# Nanobody variants against secondary thiamine-phosphate synthase

A glutamate stood out at this site on a bacterial secondary thiamine-phosphate synthase, carrying a negative charge on a helix beside leucine-rich strands. The binder was a 122-residue nanobody. All structures and outcomes here were computed predictions, with nothing measured at the bench.

Target sequence: MQGTIANCGVACSQGMLHVFIQHTSASLALNEAASPDVRGDLERHLNHLVPEEQPYYQHTLEGPDDMPAHIKAVLIGPGLWLPVQDGALALGTWQGLYLCEHRDQGGPRTLMLTLMGPDA

Starting nanobody: QVQLVESGGGLVQPGGSLRLSCAASGFTFSEWTMTWVRQAPGKGPEWIADINDEGEIHRDDSTKGRFTISRDNAKNTLYLQMTSLKPEDTALYYCTALYHGKGKDSEILFYRGPGTQVTVSS

Predicted complex (target, then binder):
């Protein structure tokens, strides 16, 4: 994993973190952190919504999971703005920040993190 | 509970040197990407350098010849060696820690320290 971080040192430890995944076949999402069955059900449902090998796919040379991964990435999105407080992400009790890998063998993924604060 | 604590800042004359430390606890330090950032009064944050879990270093060109990032995984400590300091290097210097888990739905964790003040002045 690689990342280049541009960070904001705010006087009151408040700010926003932008996280951006530099790929077209993986996504970033806030998802359920406490109950793995929620994450499992979401993945199974997304596979139902975006099945492999549909007759209208023309992009087929990179394997049957590639075109579905692109579609899922567009549907979910490549970036999130997240609040930062007291040096940590200010997420709710049940929220986690997740990299959603849509390929069976996706390889390393690159994130770009940008921290913004009141003094920016 | 994750903690990042920077130290080694202070008042130094132009041309001087300082070594900053960031002591880390509450996570497996060797698996995380560590970064130094600074913020001067009235300016936005400025990324200085990062070092990942494999020891690969990326540095900003403006301080490349004067500032050196390193890590000691045995001591859970990140370092910034600063030399040839100038008044424009006056800023709050802080570290960040980033974890990206491996696998299909890998969690991303991020923490930032409170910083240590560096003042370069006659």
């Amino acid at each position: 994993m690689q990342g280049t971080i541009a960070n904001c040192g705010v006087a009151c430890s408040q700010g926003m973190l932008h996280v951006f995944i530099q790929h077209t076949s993986a996504s970033l999402a806030l998802n359920e952190a406490a109950s793995p069955d929620v994450r499992g059900d979401l993945e199974r449902h997304l596979n139902h919504l975006v099945p492999e090998e549909q007759p209208y796919y023309q992009h087929t040379l990179e394997g049957p999971d590639d075109m579905p991964a692109h579609i899922k990435a567009v549907l979910i999105g490549p970036g999130l703005w997240l609040p930062v407080q007291d040096g940590a992400l200010a997420l709710g009790t049940w929220q986690g920040l997740y990299l959603c890998e849509h390929r069976d063998q996706g390889g390393p993924r690159t994130l770009m993190l940008t921290l913004m604060g009141p003094d920016a | 509970q994750v903690q990042l604590v920077e130290s080694g800042g202070g008042l130094v004359q132009p041309g001087g040197s300082l070594r900053l430390s960031c002591a880390a606890s509450g996570f497996t330090f060797s698996e995380w990407t560590m970064t130094w950032v600074r913020q001067a009064p009235g300016k936005g944050p400025e990324w200085i350098a990062d070092i990942n879990d494999e020891g690969e270093i990326h540095r900003d060109d403006s301080t490349k010849g004067r500032f050196t990032i390193s890590r000691d995984n045995a001591k859970n400590t990140l370092y910034l060696q600063m030399t040839s300091l100038k008044p424009e290097d006056t800023a709050l210097y802080y570290c960040t820690a980033l974890y990206h888990g491996k696998g299909k739905d890998s969690e991303i964790l991020f923490y930032r320290g409170p910083g240590t003040q560096v003042t370069v002045s006659s």

Numbering ran sequentially along each chain, without an antibody scheme. The binder's CDR3 loop made most of the starting interface. Its Lys104, Ser106 and Ile108 formed backbone hydrogen bonds with target Glu101, Leu99 and Leu97, respectively, while its Leu98, Ile108 and Phe110 rested against target leucines. Each step was made on the best design so far, the incumbent.

## CDR3 along the target strand

Step 1 swapped aspartate 50 to glycine, aspartate 105 to serine and serine 106 to glycine. In the model, this appeared to leave the nanobody far worse at binding. Binder Asp105 had sat near the like charge of target Glu43, Ser106 had paired with the target strand, and Asp50 in CDR2 had no lasting contact. The variant could not be placed reliably, so the cause stayed unclear.

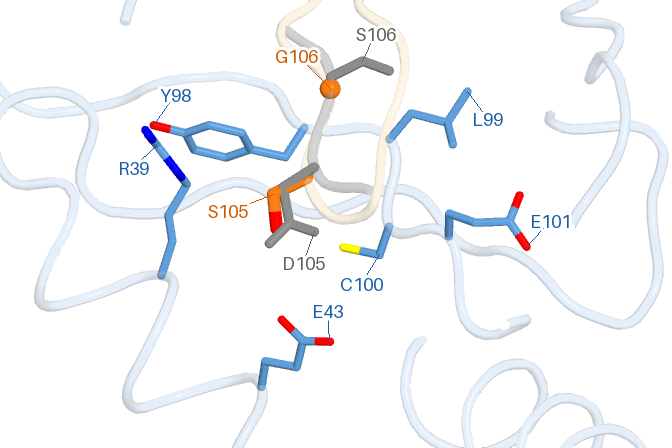
Aspartate 105 to serine and serine 106 to glycine near target Glu43 and Leu99, with old side chains gray, new ones orange and target residues blue. The close-ups each come from a single predicted structure, whose polar contacts are dashed; only those that persist from model to model count as bonds in the text.

Step 2 changed histidine 100 to tryptophan, lysine 104 to tyrosine and aspartate 105 to isoleucine. Binding was expected to decrease relative to the incumbent. Binder His100 had only grazed target Leu99 and Leu111, whereas Lys104 had formed a salt bridge with target Asp104. Losing that charge pair may have hurt, but no dependable arrangement emerged to check.

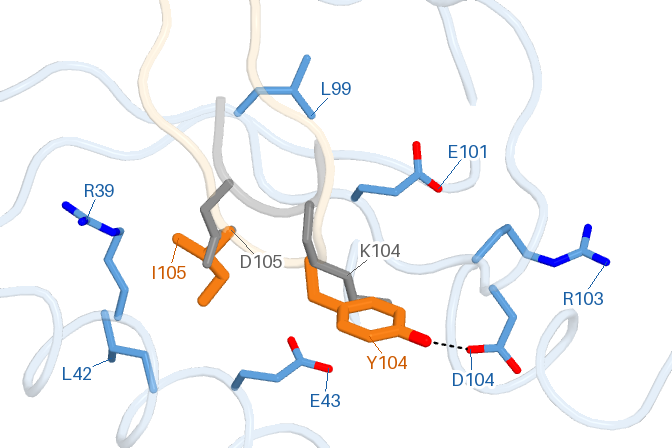
Lysine 104 to tyrosine and aspartate 105 to isoleucine, with target Glu43, Glu101 and Asp104.

Step 3 combined threonine 35 to tryptophan, glutamate 56 to serine and serine 106 to tyrosine. Affinity was estimated to be far lower than the incumbent's. Binder Thr35 in CDR1 and Glu56 in CDR2 had made no consistent target contact, and Ser106 had bonded through its backbone. The new rings might have crowded the nanobody's fold or the strand pairing, though their placement was uncertain.

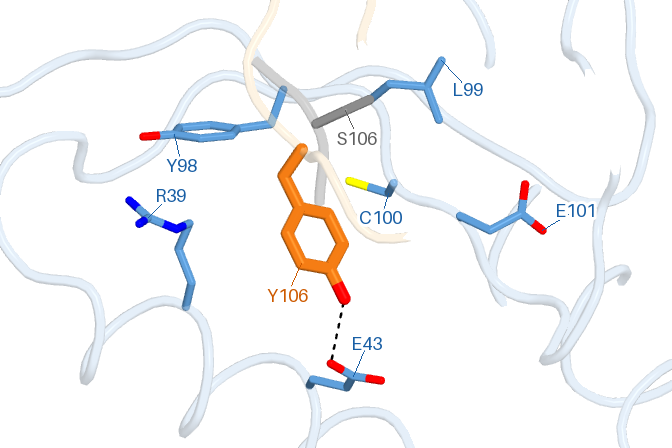
Serine 106 to tyrosine, with target Tyr98, Leu99 and Glu101.

Step 4 tested lysine 104 to tyrosine alone. The modelled nanobody appeared far worse at binding. The lysine had lain against target Glu43, bridged to target Asp104 and hydrogen-bonded to the backbone of target Glu101 and Arg103. With tyrosine, the binder found no convincing position, suggesting that a neutral ring could not replace a flexible, positive side chain in this acidic corner.

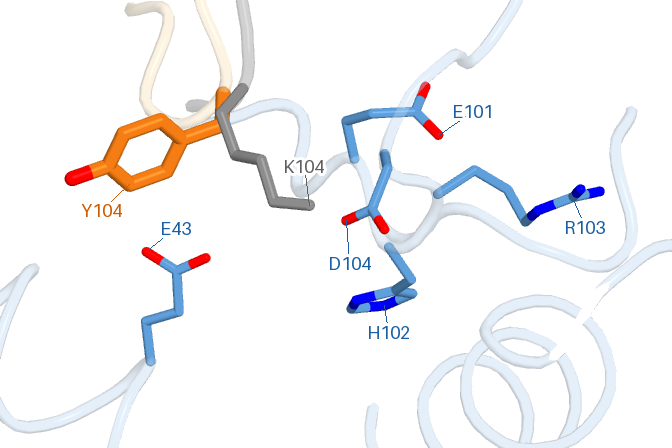
Lysine 104 to tyrosine, with target Glu43, Glu101, Arg103 and Asp104.

## The leucine patch and the helix

Step 5 swapped aspartate 50 to asparagine, leucine 98 to tryptophan and isoleucine 108 to tryptophan. Binding was expected to fall sharply, and the starting design remained the incumbent. Binder Leu98 had touched target Leu113, while Ile108 had nestled among target Leu97, Leu99 and Leu111. The tryptophans were perhaps too bulky, but the complex was too uncertain to blame any one swap.

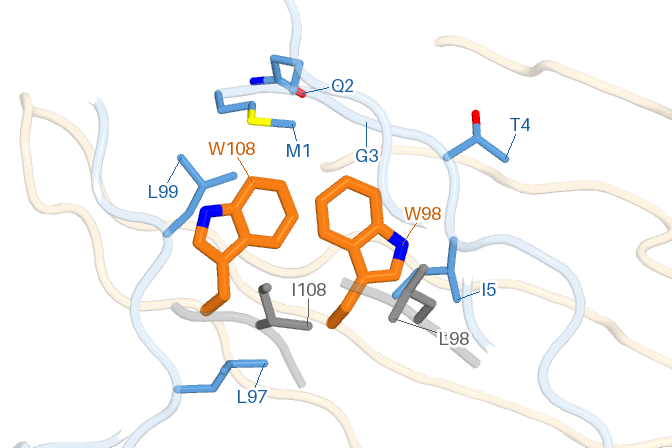
Leucine 98 to tryptophan and isoleucine 108 to tryptophan, with target Ile5, Leu97 and Leu99.

Step 6 changed only aspartate 105 to tryptophan. Affinity was estimated to be higher, and this variant became the incumbent. Where the aspartate had faced a like charge, the tryptophan lay against target Arg39, Leu42, Glu43, Tyr98 and Cys100 and hydrogen-bonded to that glutamate. The swap probably relieved repulsion while filling space between helix and strand. The binder also shifted, bringing its Pro45 against target Met116.

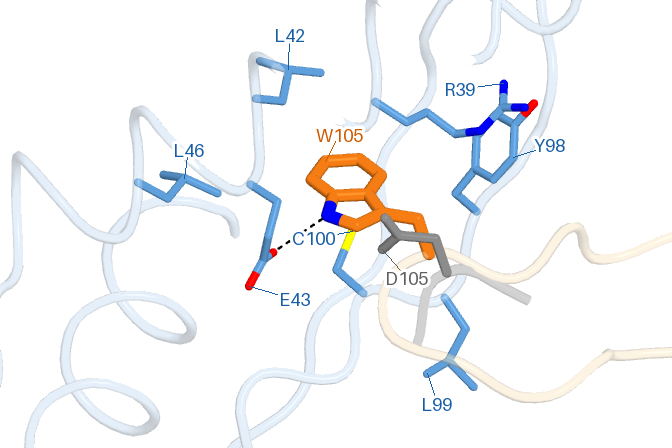
Aspartate 105 to tryptophan, with target Arg39, Leu42, Glu43, Tyr98 and Cys100.

Step 7 combined tryptophan 105 to aspartate, serine 106 to asparagine and phenylalanine 110 to tyrosine. In the model, these appeared to leave binding much weaker than the incumbent's. Binder Trp105 had spanned helix and strand, Ser106 had bonded to target Leu99, and Phe110 had covered target Leu17, Leu89 and Leu113. No trustworthy placement remained. Given step 6, returning an acid to position 105 probably contributed.

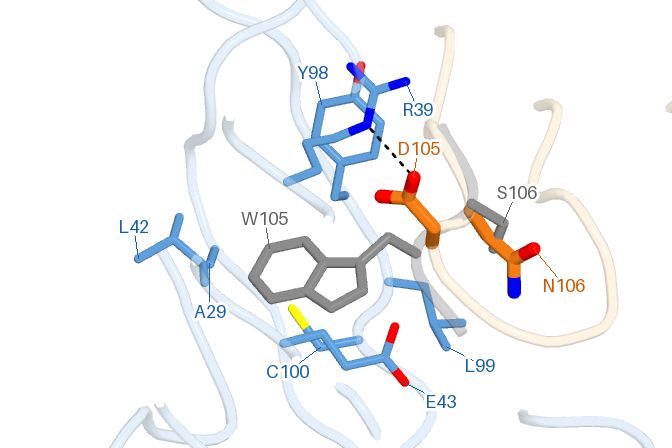
Tryptophan 105 to aspartate and serine 106 to asparagine, with target Arg39, Glu43 and Leu99.

## Around target Leu97 and Leu99

Step 8 swapped leucine 98 to tyrosine, serine 106 to arginine and isoleucine 108 to phenylalanine. Binding was expected to drop far below the incumbent's. Binder Arg106 gained a salt bridge with target Glu101 and leaned on target Leu99. However, the binder moved, its Tyr98 lost the leucine's contact with target Leu113, and its Phe108 reached that residue in place of target Tyr98. The new charge pair apparently could not offset the altered fit.

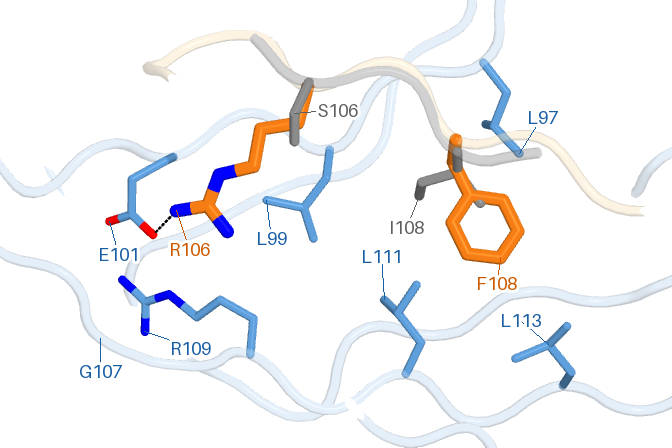
Serine 106 to arginine and isoleucine 108 to phenylalanine, with target Leu97, Leu99, Glu101 and Leu113.

Step 9 changed tryptophan 32 to tyrosine, histidine 100 to valine and serine 106 to glycine. Affinity was estimated to exceed the incumbent's, and all three swaps were carried forward. Binder Val100 touched target Leu99 as the histidine had, and Gly106 kept the backbone bond to it. Position 32 in CDR1 had no stable contact before or after, and binder Pro45 left target Met116. These contacts did not explain the gain, and no single swap could be credited.

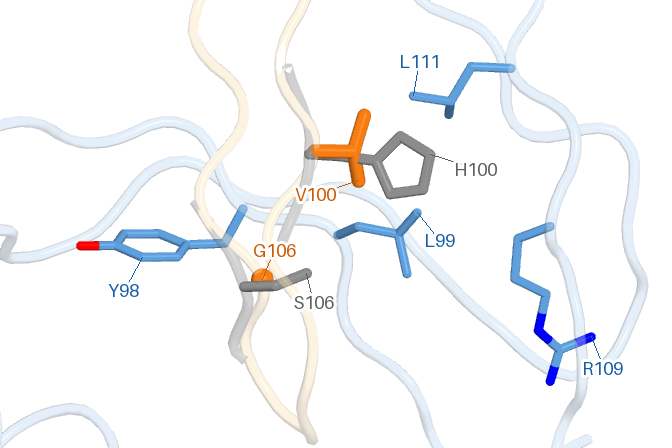
Histidine 100 to valine and serine 106 to glycine, with target Tyr98, Leu99 and Leu111.

Step 10 tested isoleucine 108 to phenylalanine alone. The modelled nanobody appeared worse at binding than the incumbent. The backbone bond to target Leu97 held, and the ring reached target Val19, Leu89 and Leu113, but it gave up target Tyr98 and Leu99. A branched side chain hugging the paired strand may have mattered more than a longer reach.

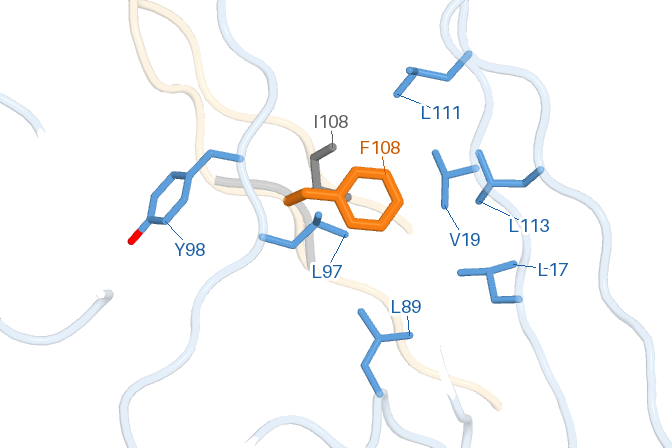
Isoleucine 108 to phenylalanine, with target Val19, Leu89, Leu97, Tyr98 and Leu113.

## The acidic corner and the base of CDR3

Step 11 combined glycine 103 to histidine, lysine 104 to isoleucine and tyrosine 111 to aspartate. Binding was expected to decrease greatly relative to the incumbent. Binder Gly103 had only brushed target Glu101, but Lys104 had formed salt bridges with target Glu43 and Asp104, and Tyr111 had rested on target Ala88. The variant had no reliable bound position. Losing the lysine was a plausible cause, consistent with step 4.

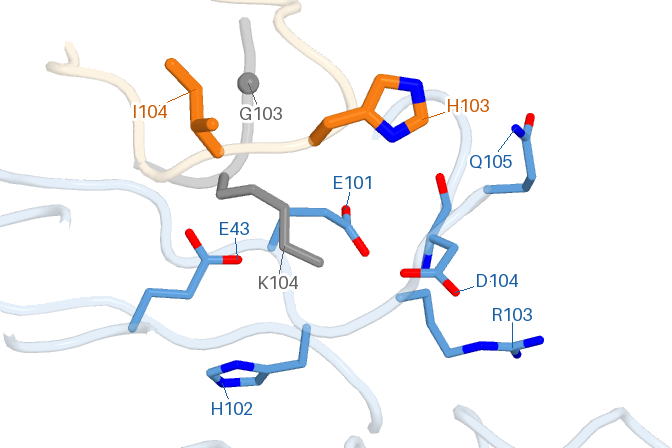
Glycine 103 to histidine and lysine 104 to isoleucine, with target Glu43, Glu101 and Asp104.

Step 12 swapped glycine 103 to glutamate, lysine 104 to glycine and phenylalanine 110 to leucine. Estimated affinity was far below the incumbent's. Binder Gly104 kept only the backbone pairing with target Glu101, Glu103 found no steady partner, and Leu110 retained only target Leu113. As the binder shifted, its Tyr94 and Leu98 lost their packing and its Trp105 lost the hydrogen bond to target Glu43. Backbone pairing seemed insufficient without the surrounding side chains.

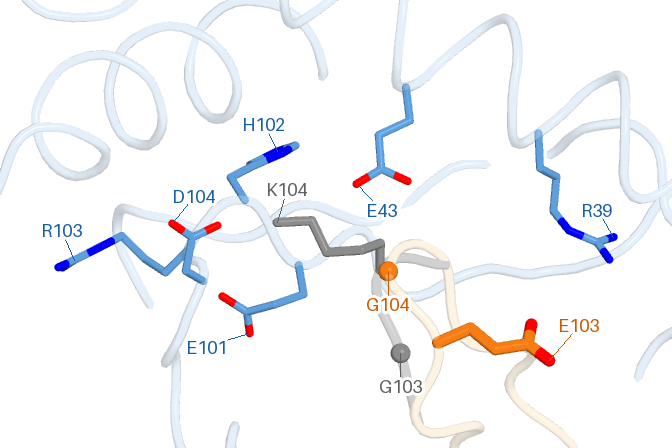
Glycine 103 to glutamate and lysine 104 to glycine, with target Glu43, Glu101 and Asp104.

Step 13 changed phenylalanine 110 to tyrosine. In the model, binding appeared no better or worse, so the incumbent stayed. Both rings lay against target Leu17, Leu89 and Leu113, suggesting that the hydroxyl was tolerated but added little. That made this swap an unlikely sole cause of the loss in step 7.

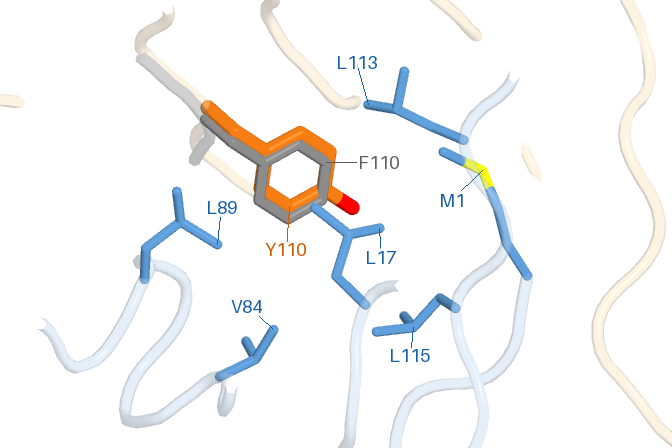
Phenylalanine 110 to tyrosine, with target Leu17, Leu89 and Leu113.

Step 14 swapped leucine 98 to aspartate. Binding was expected to stay level with the incumbent, which was retained. The aspartate still touched target Leu113, and binder Pro45 regained target Met116. Position 98 apparently did not require a hydrophobic side chain, perhaps because it was partly exposed to water.

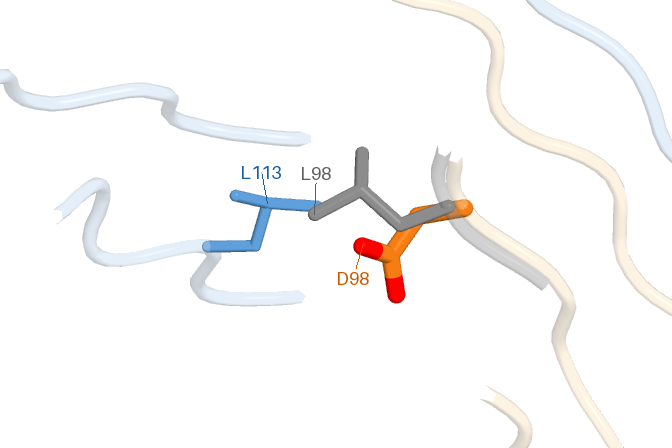
Leucine 98 to aspartate, with target Leu113.

Step 15 combined lysine 104 to histidine, glutamate 107 to leucine and phenylalanine 110 to alanine. Affinity was estimated to be much lower than the incumbent's. Binder His104 hydrogen-bonded to target Asp104 but made no salt bridge, while Leu107 kept the contact with target Tyr98. Binder Ala110 left the leucine patch and merely skimmed target Ile5. The nanobody moved, and its Tyr94 and Tyr111 lost their contacts. The missing charge and missing ring may both have contributed.

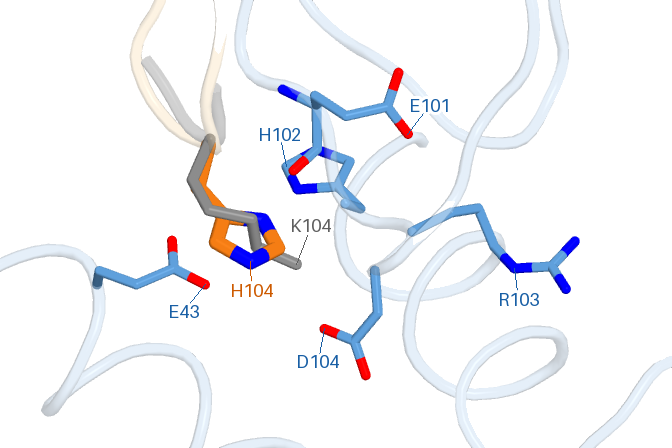
Lysine 104 to histidine, with target Glu43, Glu101 and Asp104.

## The whole interface

The best design came from step 9 and carried tryptophan 32 to tyrosine, histidine 100 to valine, aspartate 105 to tryptophan and serine 106 to glycine. It was predicted to bind far better than the start, with moderate confidence in the interface.

Final nanobody: QVQLVESGGGLVQPGGSLRLSCAASGFTFSEYTMTWVRQAPGKGPEWIADINDEGEIHRDDSTKGRFTISRDNAKNTLYLQMTSLKPEDTALYYCTALYVGKGKWGEILFYRGPGTQVTVSS

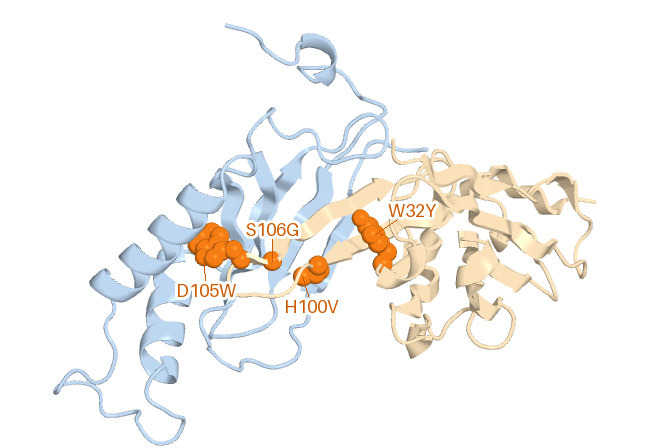
The final complex, with the target pale blue, the binder pale orange and side chains that differ from the start as orange spheres.

The predictions favored a CDR3 that paired with the target strand through the backbone of binder positions 104, 106 and 108. They preferred a positive lysine at 104 between target Glu43 and Asp104, a tryptophan at 105 between helix and strand, and a branched isoleucine at 108. At binder position 110, either phenylalanine or tyrosine suited the target's leucines, and binder Tyr111 and Arg112 extended the interface to target Ala88 and Gly87. Binder Tyr32, Val100 and Gly106 were favored only as a group, while position 98 accepted leucine or aspartate.

The predictions argued against an acid at binder position 105, an aromatic ring at 108 and every tested replacement of Lys104. Smaller side chains at 110 also fared poorly, although they were only tried alongside the loss of that lysine.